Interviewer: The target is a DUF5625 domain-containing protein from Thermaceae, possibly just one domain of it: MRTLLILAVLLGGLYLYAENFGLAIGAPPFIPVYYWKYTGTATKQLRVSGIADSVKIMLSGGLSEGSVTIELRQGGQLVSTPKTYTGTFKDQLQYRVSPGLYDIVFRIERAKGSVRYDWVSTKFDPY

The starting antibody Fv, numbered sequentially along each chain, is: VH: EVQLQQSGTVLARPGASVKMSCKASGYTFTDYNMHWVKQRPGQGLEWIGTIVPENGYASYNQKFKGKAKLTAVTSASTAYMEVSSLTNEDSAVYYCTRYSYSRHSYTSYWGQGTSVTVSS VL: DVLMTQTPLSLPVSLGDQASISCRSSQSLLSDDGNNYLEWYLQKPGQSPKLLIYKASNRASGVPDRFSGSGSGTDFTLKISRVEAEDLGVYYCFQYYDYLTFGGGTKLEIK

In silico complex, binder last:
Amino acid sequence: MRTLLILAVLLGGLYLYAENFGLAIGAPPFIPVYYWKYTGTATKQLRVSGIADSVKIMLSGGLSEGSVTIELRQGGQLVSTPKTYTGTFKDQLQYRVSPGLYDIVFRIERAKGSVRYDWVSTKFDPY
Amino acid sequence: EVQLQQSGTVLARPGASVKMSCKASGYTFTDYNMHWVKQRPGQGLEWIGTIVPENGYASYNQKFKGKAKLTAVTSASTAYMEVSSLTNEDSAVYYCTRYSYSRHSYTSYWGQGTSVTVSS
Amino acid sequence: DVLMTQTPLSLPVSLGDQASISCRSSQSLLSDDGNNYLEWYLQKPGQSPKLLIYKASNRASGVPDRFSGSGSGTDFTLKISRVEAEDLGVYYCFQYYDYLTFGGGTKLEIK
């Protein structure tokens, strides 16, 4: 009886948190990210070697509401045109870059749904 | 055939600036990064920086930030490097080079070098 | 910064000798893709550098098979099985794992 009550209070608290602040659960690139009314920012670092000349970002998924915006930054400076996704999408972004350490920034605005993300540094492939 | 043709020898005084060029031909200029390398007389090679011709972004060796400036003019298929506040330590041969993969092999293409001499 | 240390600085040889040049990096050049991001260049007097070996052990196009590269991680070796007059010059190792860094060079010259 006490165990059931504690569980109900925890689940109720989690629901109220998710409804007021949003929730994002996932482990990209291995597991999709699931969003429930989530607003926030996630950053992944990617090293670009001297022989690589591009960053490729792949994403697919569906949002019943909200958006995700992809930015590429180096040292806090924007080095790509941000791109925003809503609804259902499957896309591959490819940016030409110089060597260095980059931040891939995922900006999430009141998203509900799921998105699968992947990224890699490689040489540019126009096909 | 890929070619990188660099501008001619420069004689300069301390404190001046020099802007040198690297004209690319035989490939699509915006498809590949351009690297710049310094070689002082009797010394080894030093990477200066890399420019992305498509968008004009550049990364620099920390040693050369503020000393070298990389630009590109895509309509002329030409990369430029400006070296400012010249001292005797800037007397060197400067190379442009394109490093890339091909479907058959790895290749690098080098310009012939631009010699810069700084003298009082 | 990745530091590249070449030894020896000068390597006097007789034509037909075997030559061996060592390169050590301050950090591993072995990428997650299983490749070592290490190259070897030869610069002959009055010329631009020319690629000999890429990814530590692969000969570039047109490079004679008397050149071989070996090593992994932090320790790399270039070997020339039988030195010819056209092989004389300065050899550089080069890393592109973290930015780009050249070794100090090894001058291959006649005794």

Designer: Every structure and outcome here is a computed prediction, untested by experiment.

Interviewer: What happens with heavy-chain Val52Tyr? The valine rests against target Arg96, Val97 and Ser98.

Designer: The mutant ranks far lower than the starting design, which remains the template. No reliable binding mode emerges. A large ring probably cannot fit where the compact valine lies against the target.

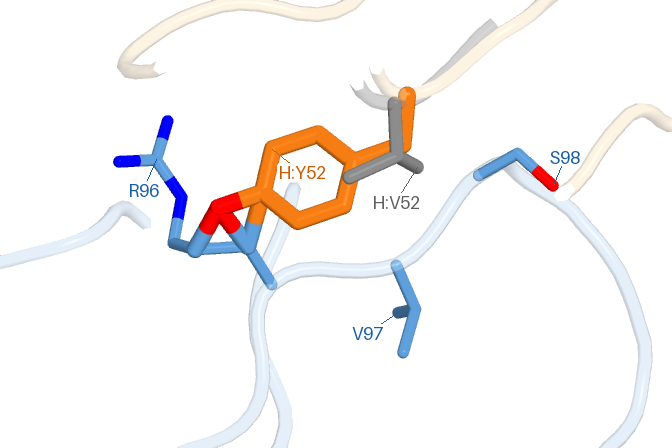
Heavy-chain Val52Tyr beside target Arg96, Val97 and Ser98, with the old side chain gray, the new one orange and target residues blue. The close-ups each come from a single predicted structure, whose polar contacts are dashed; the description keeps to bonds found in a majority of the models.

Interviewer: How about light-chain Tyr97His with Asp98Tyr? Tyr97 only grazes target Arg47 and Ser49, while Asp98 forms a salt bridge with Arg47.

Designer: That is a large predicted loss, and the complex becomes uncertain. Removing the negative charge opposite Arg47 is a plausible cause, though the two substitutions cannot be separated.

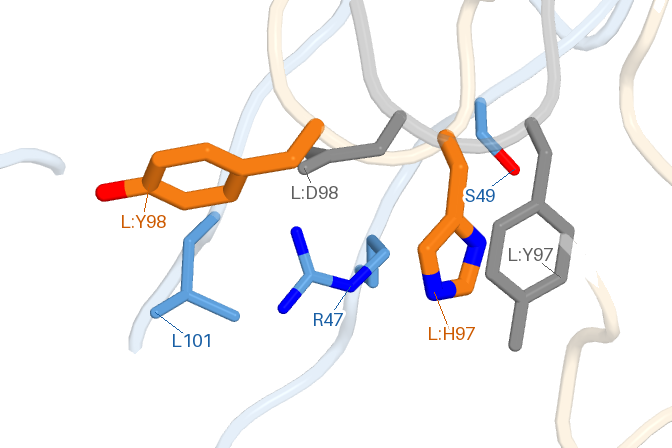
Light-chain Tyr97His and Asp98Tyr with target Arg47, Ser49 and Leu101.

Interviewer: Suppose light-chain Tyr97Asn accompanies heavy-chain Asp31Ser. Asp31 has a salt bridge and a backbone hydrogen bond to target Arg96.

Designer: The pair is predicted to be deleterious, with no dependable placement on the target. Serine cannot keep the salt bridge, but both this mutant and the previous one lose Tyr97, which may matter more than its faint contacts suggest.

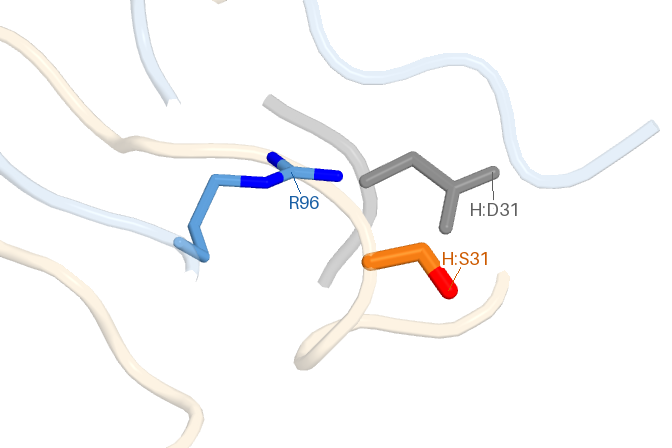
Heavy-chain Asp31Ser with target Arg96.

Interviewer: And heavy-chain Asp31Tyr with Tyr106His? Tyr106 leans on target Ile51.

Designer: This mutant ranks higher and becomes the template. Tyr31 keeps the backbone hydrogen bond to Arg96 and lays its ring against target Phe124 and Pro126, while His106 makes no lasting contact. The new nonpolar packing may outweigh the lost salt bridge, although neither substitution is tested alone.

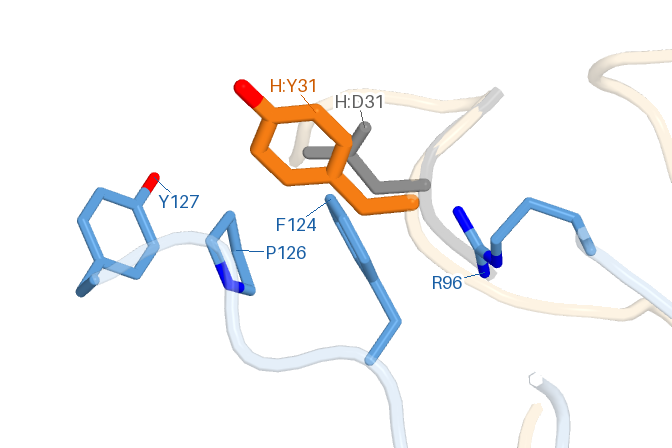
Heavy-chain Asp31Tyr with target Arg96, Phe124, Pro126 and Tyr127.

Interviewer: Heavy-chain Ser102 has no steady contact with the target. What does Ser102Tyr do?

Designer: It is predicted to destabilize the complex, so the template keeps serine. The tyrosine finds no partner either, and the contacts do not explain the loss.

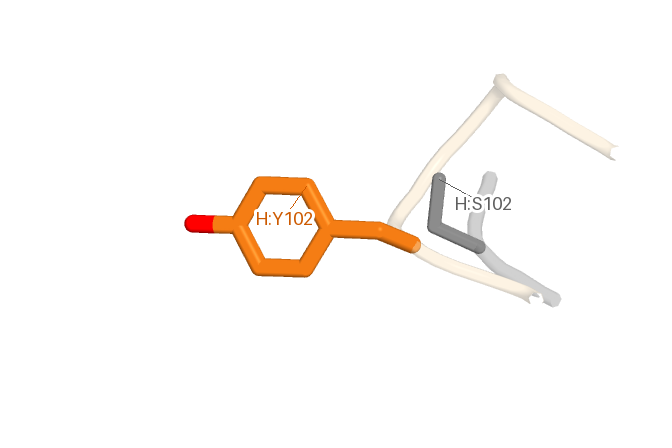
Heavy-chain Ser102Tyr, with no target residue close enough to draw.

Interviewer: Take heavy-chain Tyr31Phe with light-chain Leu100Phe. Tyr31 meets target Arg96, Phe124 and Pro126, and Leu100 touches target Gly50 and Pro99.

Designer: Together they rank lower. Both phenylalanines keep those contacts, and Phe31 also reaches target Tyr127. In the light chain, Tyr97 gains a backbone hydrogen bond to target Ser49, while Tyr37 loses its packing there. The bulkier residue 100 might shift its neighbors, or the missing hydroxyl at 31 might matter.

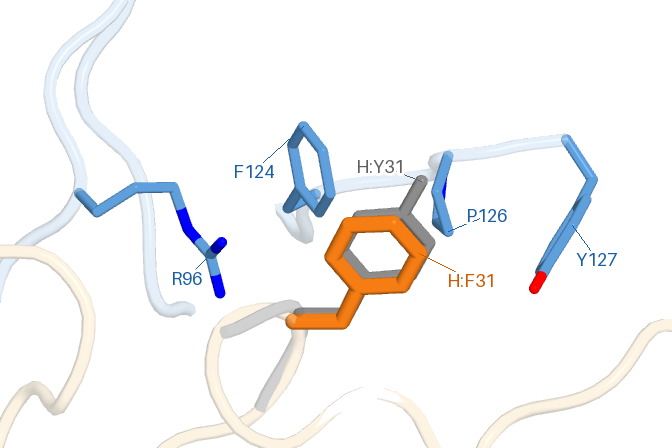
Heavy-chain Tyr31Phe with target Arg96, Phe124, Pro126 and Tyr127.

Interviewer: What about heavy-chain Ser59Asn? The serine hydrogen-bonds to target Ser98 and the backbone of Pro99.

Designer: The predicted loss is large, with no trustworthy pose. Asparagine is also polar, but its longer side chain probably cannot make the same bonds at such close range.

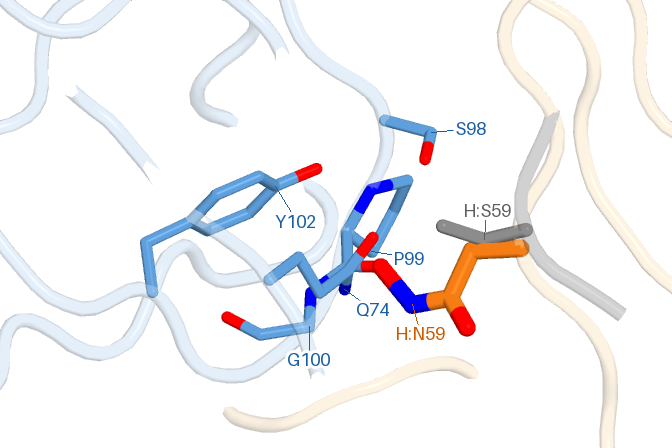
Heavy-chain Ser59Asn with target Gln74, Ser98, Pro99, Gly100 and Tyr102.

Interviewer: Consider heavy-chain Thr50Arg with Tyr99Phe. Thr50 sits against target Ser98 and Pro99, and Tyr99 against target Ile51.

Designer: They are predicted to be strongly deleterious, and the docking is unresolved. I suspect that a long, charged arginine crowds the threonine's space, though the phenylalanine could contribute.

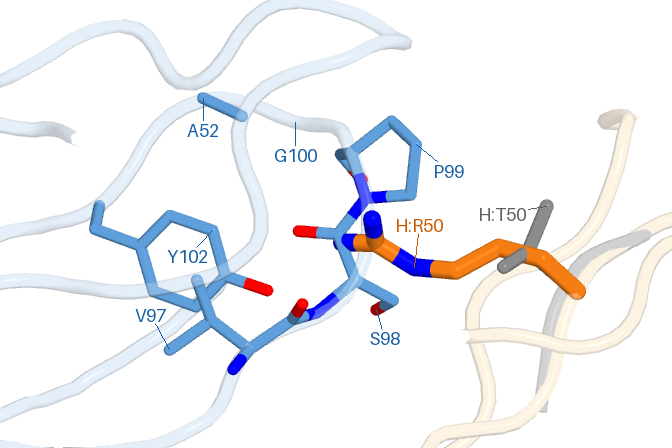
Heavy-chain Thr50Arg laid onto the template's pose, with target Ala52, Val97, Ser98, Pro99, Gly100 and Tyr102.

Interviewer: And heavy-chain Thr50Met, paired with Tyr57Thr? Tyr57 covers target Val79.

Designer: This mutant also ranks far lower and lacks a convincing pose. Methionine is uncharged but long, which fits a size limit at position 50. However, threonine at 57 may no longer reach Val79, so that limit remains a guess.

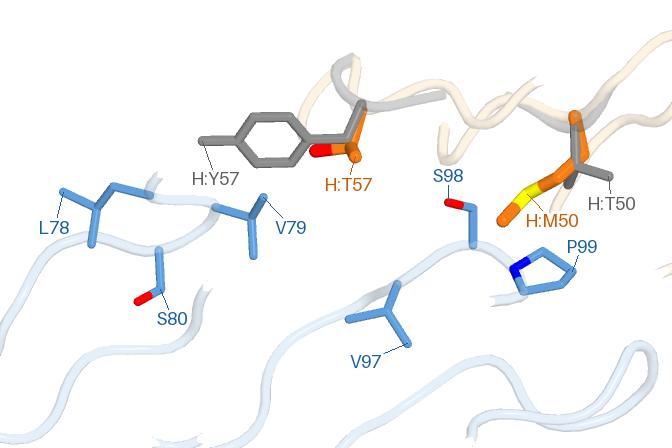
Heavy-chain Thr50Met and Tyr57Thr laid onto the template's pose, with target Leu78, Val79, Ser80, Val97, Ser98 and Pro99.

Interviewer: How does heavy-chain Tyr99Ile fare, replacing the ring that touches target Ile51?

Designer: It brings a large predicted gain and joins Tyr31 and His106 in the template. Ile99 still contacts Ile51, and three heavy-chain residues form new contacts with target Lys123: Tyr31 through a backbone hydrogen bond, Tyr32 through packing, and Tyr101 through a hydrogen bond to the lysine's backbone. Heavy-chain Thr50 loses its contact with target Ser98. The smaller, branched side chain probably lets the neighboring loops settle closer while preserving the hydrophobic contact.

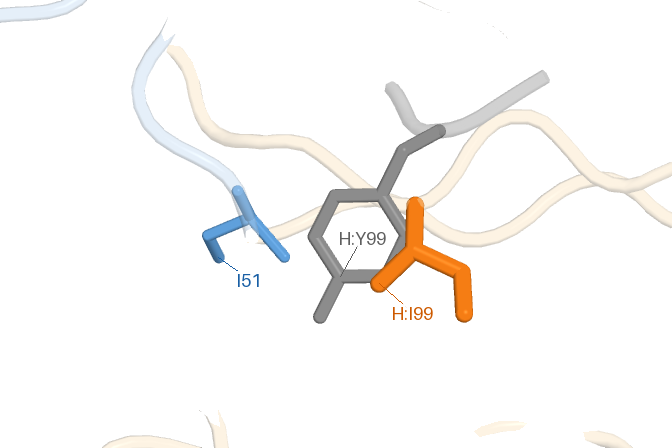
Heavy-chain Tyr99Ile with target Ile51.

Interviewer: Heavy-chain Ser105 makes no persistent target contact. What comes of Ser105Ile?

Designer: It is predicted to destabilize the complex severely. Isoleucine stays clear of the target too, yet all three new contacts with Lys123 disappear. Serine may support a loop shape that a bulky, branched residue disturbs.

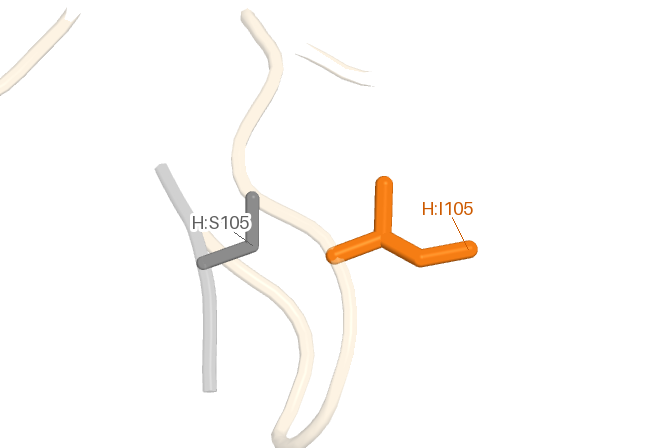
Heavy-chain Ser105Ile, with the template laid onto the mutant's pose and no target residue close enough to draw.

Interviewer: What of heavy-chain Tyr31Arg with Tyr101Leu? Tyr31 now bonds through its backbone to target Arg96 and Lys123 and lies against Phe124, Pro126 and Tyr127. Tyr101 touches target Ile51, Ala52 and Lys123.

Designer: The mutant falls far below the template, and its position on the target is uncertain. Arginine brings positive charge near Arg96 and Lys123, while leucine lacks the hydroxyl that presumably bonds to Lys123. Either could be responsible.

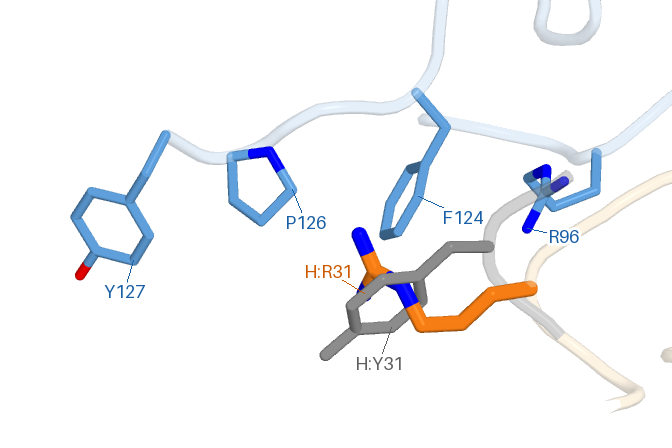
Heavy-chain Tyr31Arg with target Arg96, Phe124, Pro126 and Tyr127.

Interviewer: Now heavy-chain Arg103Lys with light-chain Ser31Asp. Neither original residue holds a steady contact.

Designer: The combination is predicted to be neutral and is not carried forward. Lys103 has no steady partner, while the aspartate forms a salt bridge with target Arg47. That bridge may add little because light-chain Asp98 already pairs with the same arginine.

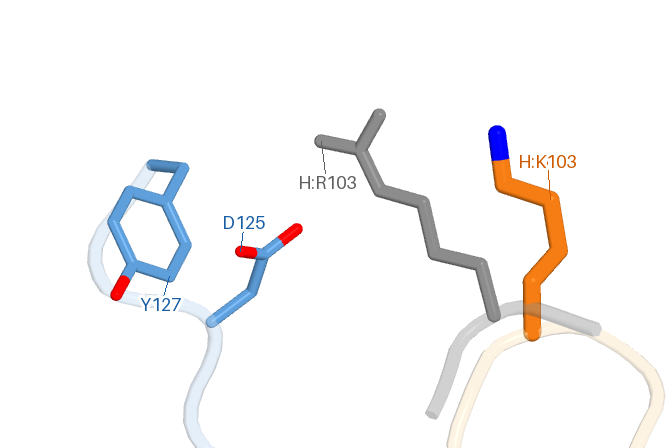
Heavy-chain Arg103Lys with target Asp125 and Tyr127.

Interviewer: What if heavy-chain Tyr31Pro replaces the ring lying against target Phe124, Pro126 and Tyr127?

Designer: A large predicted loss follows. Proline retains only the backbone hydrogen bond to target Arg96. Heavy-chain Thr30 loses its own bond to Arg96, and the Tyr32 packing and Tyr101 hydrogen bond at target Lys123 vanish. A salt bridge from heavy-chain Glu54 to Arg96 does not compensate. Proline probably both removes the broad packing surface and constrains the loop.

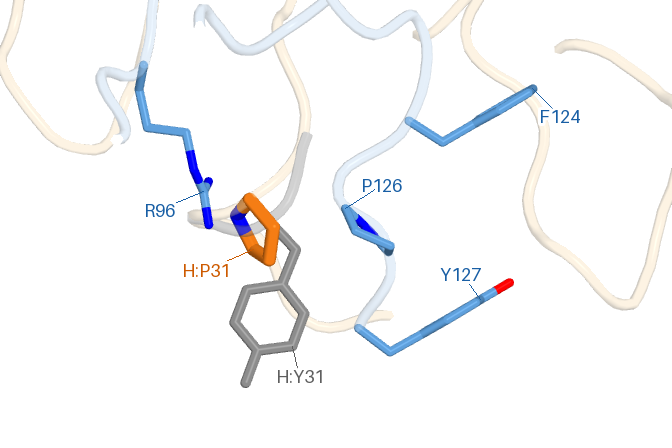
Heavy-chain Tyr31Pro with target Arg96, Phe124, Pro126 and Tyr127.

Interviewer: And heavy-chain Arg103Lys alone, where the arginine has no regular partner?

Designer: It ranks about level with the template, which stays unchanged. Lysine keeps the charge and likewise makes no steady contact. This suggests that light-chain Ser31Asp was also roughly neutral in the earlier pair.

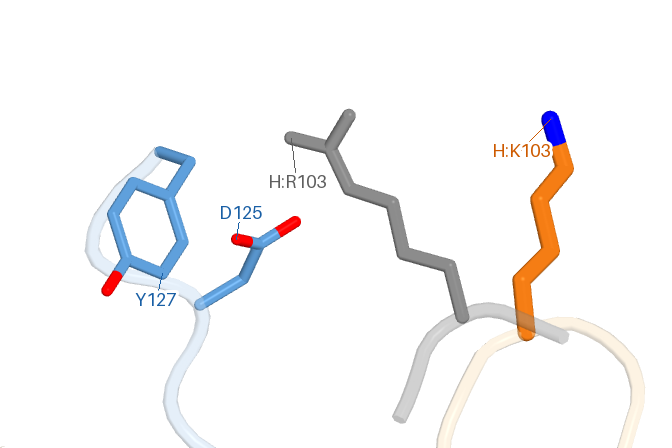
Heavy-chain Arg103Lys with target Asp125 and Tyr127.

Interviewer: Which design comes out best overall?

Designer: The one with heavy-chain Asp31Tyr, Tyr99Ile and Tyr106His. It ranks far higher than the start and has a confidently predicted interface. Its sequence is: VH: EVQLQQSGTVLARPGASVKMSCKASGYTFTYYNMHWVKQRPGQGLEWIGTIVPENGYASYNQKFKGKAKLTAVTSASTAYMEVSSLTNEDSAVYYCTRISYSRHSHTSYWGQGTSVTVSS VL: DVLMTQTPLSLPVSLGDQASISCRSSQSLLSDDGNNYLEWYLQKPGQSPKLLIYKASNRASGVPDRFSGSGSGTDFTLKISRVEAEDLGVYYCFQYYDYLTFGGGTKLEIK

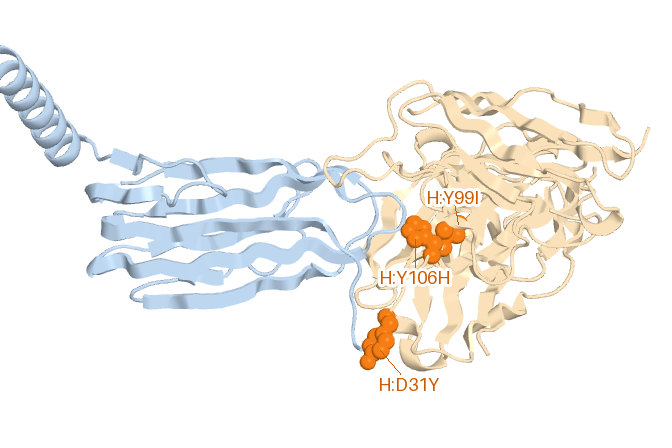
The whole final complex, with the target pale blue, the binder pale orange and the side chains that differ from the start as orange spheres.

Interviewer: So what does this target want from a binder?

Designer: In the heavy chain, the predictions favor tyrosine at 31 against target Phe124, Pro126 and Tyr127, a compact hydrophobic residue at 99 against Ile51, and tyrosines at 32 and 101 beside Lys123. Along the target stretch from Arg96 to Pro99, they favor small heavy-chain residues: Val52, the hydrogen-bonding Ser59 and probably Thr50.

In the light chain, the best model has Tyr96 and Leu100 at target Gly50, and the acidic Asp98 opposite Arg47, where a second acid brings no evident predicted benefit.

The predictions argue against proline at heavy-chain 31, larger residues at 52 and 59, and bulky replacements for heavy-chain Ser102 and Ser105, even though neither serine steadily touches the target.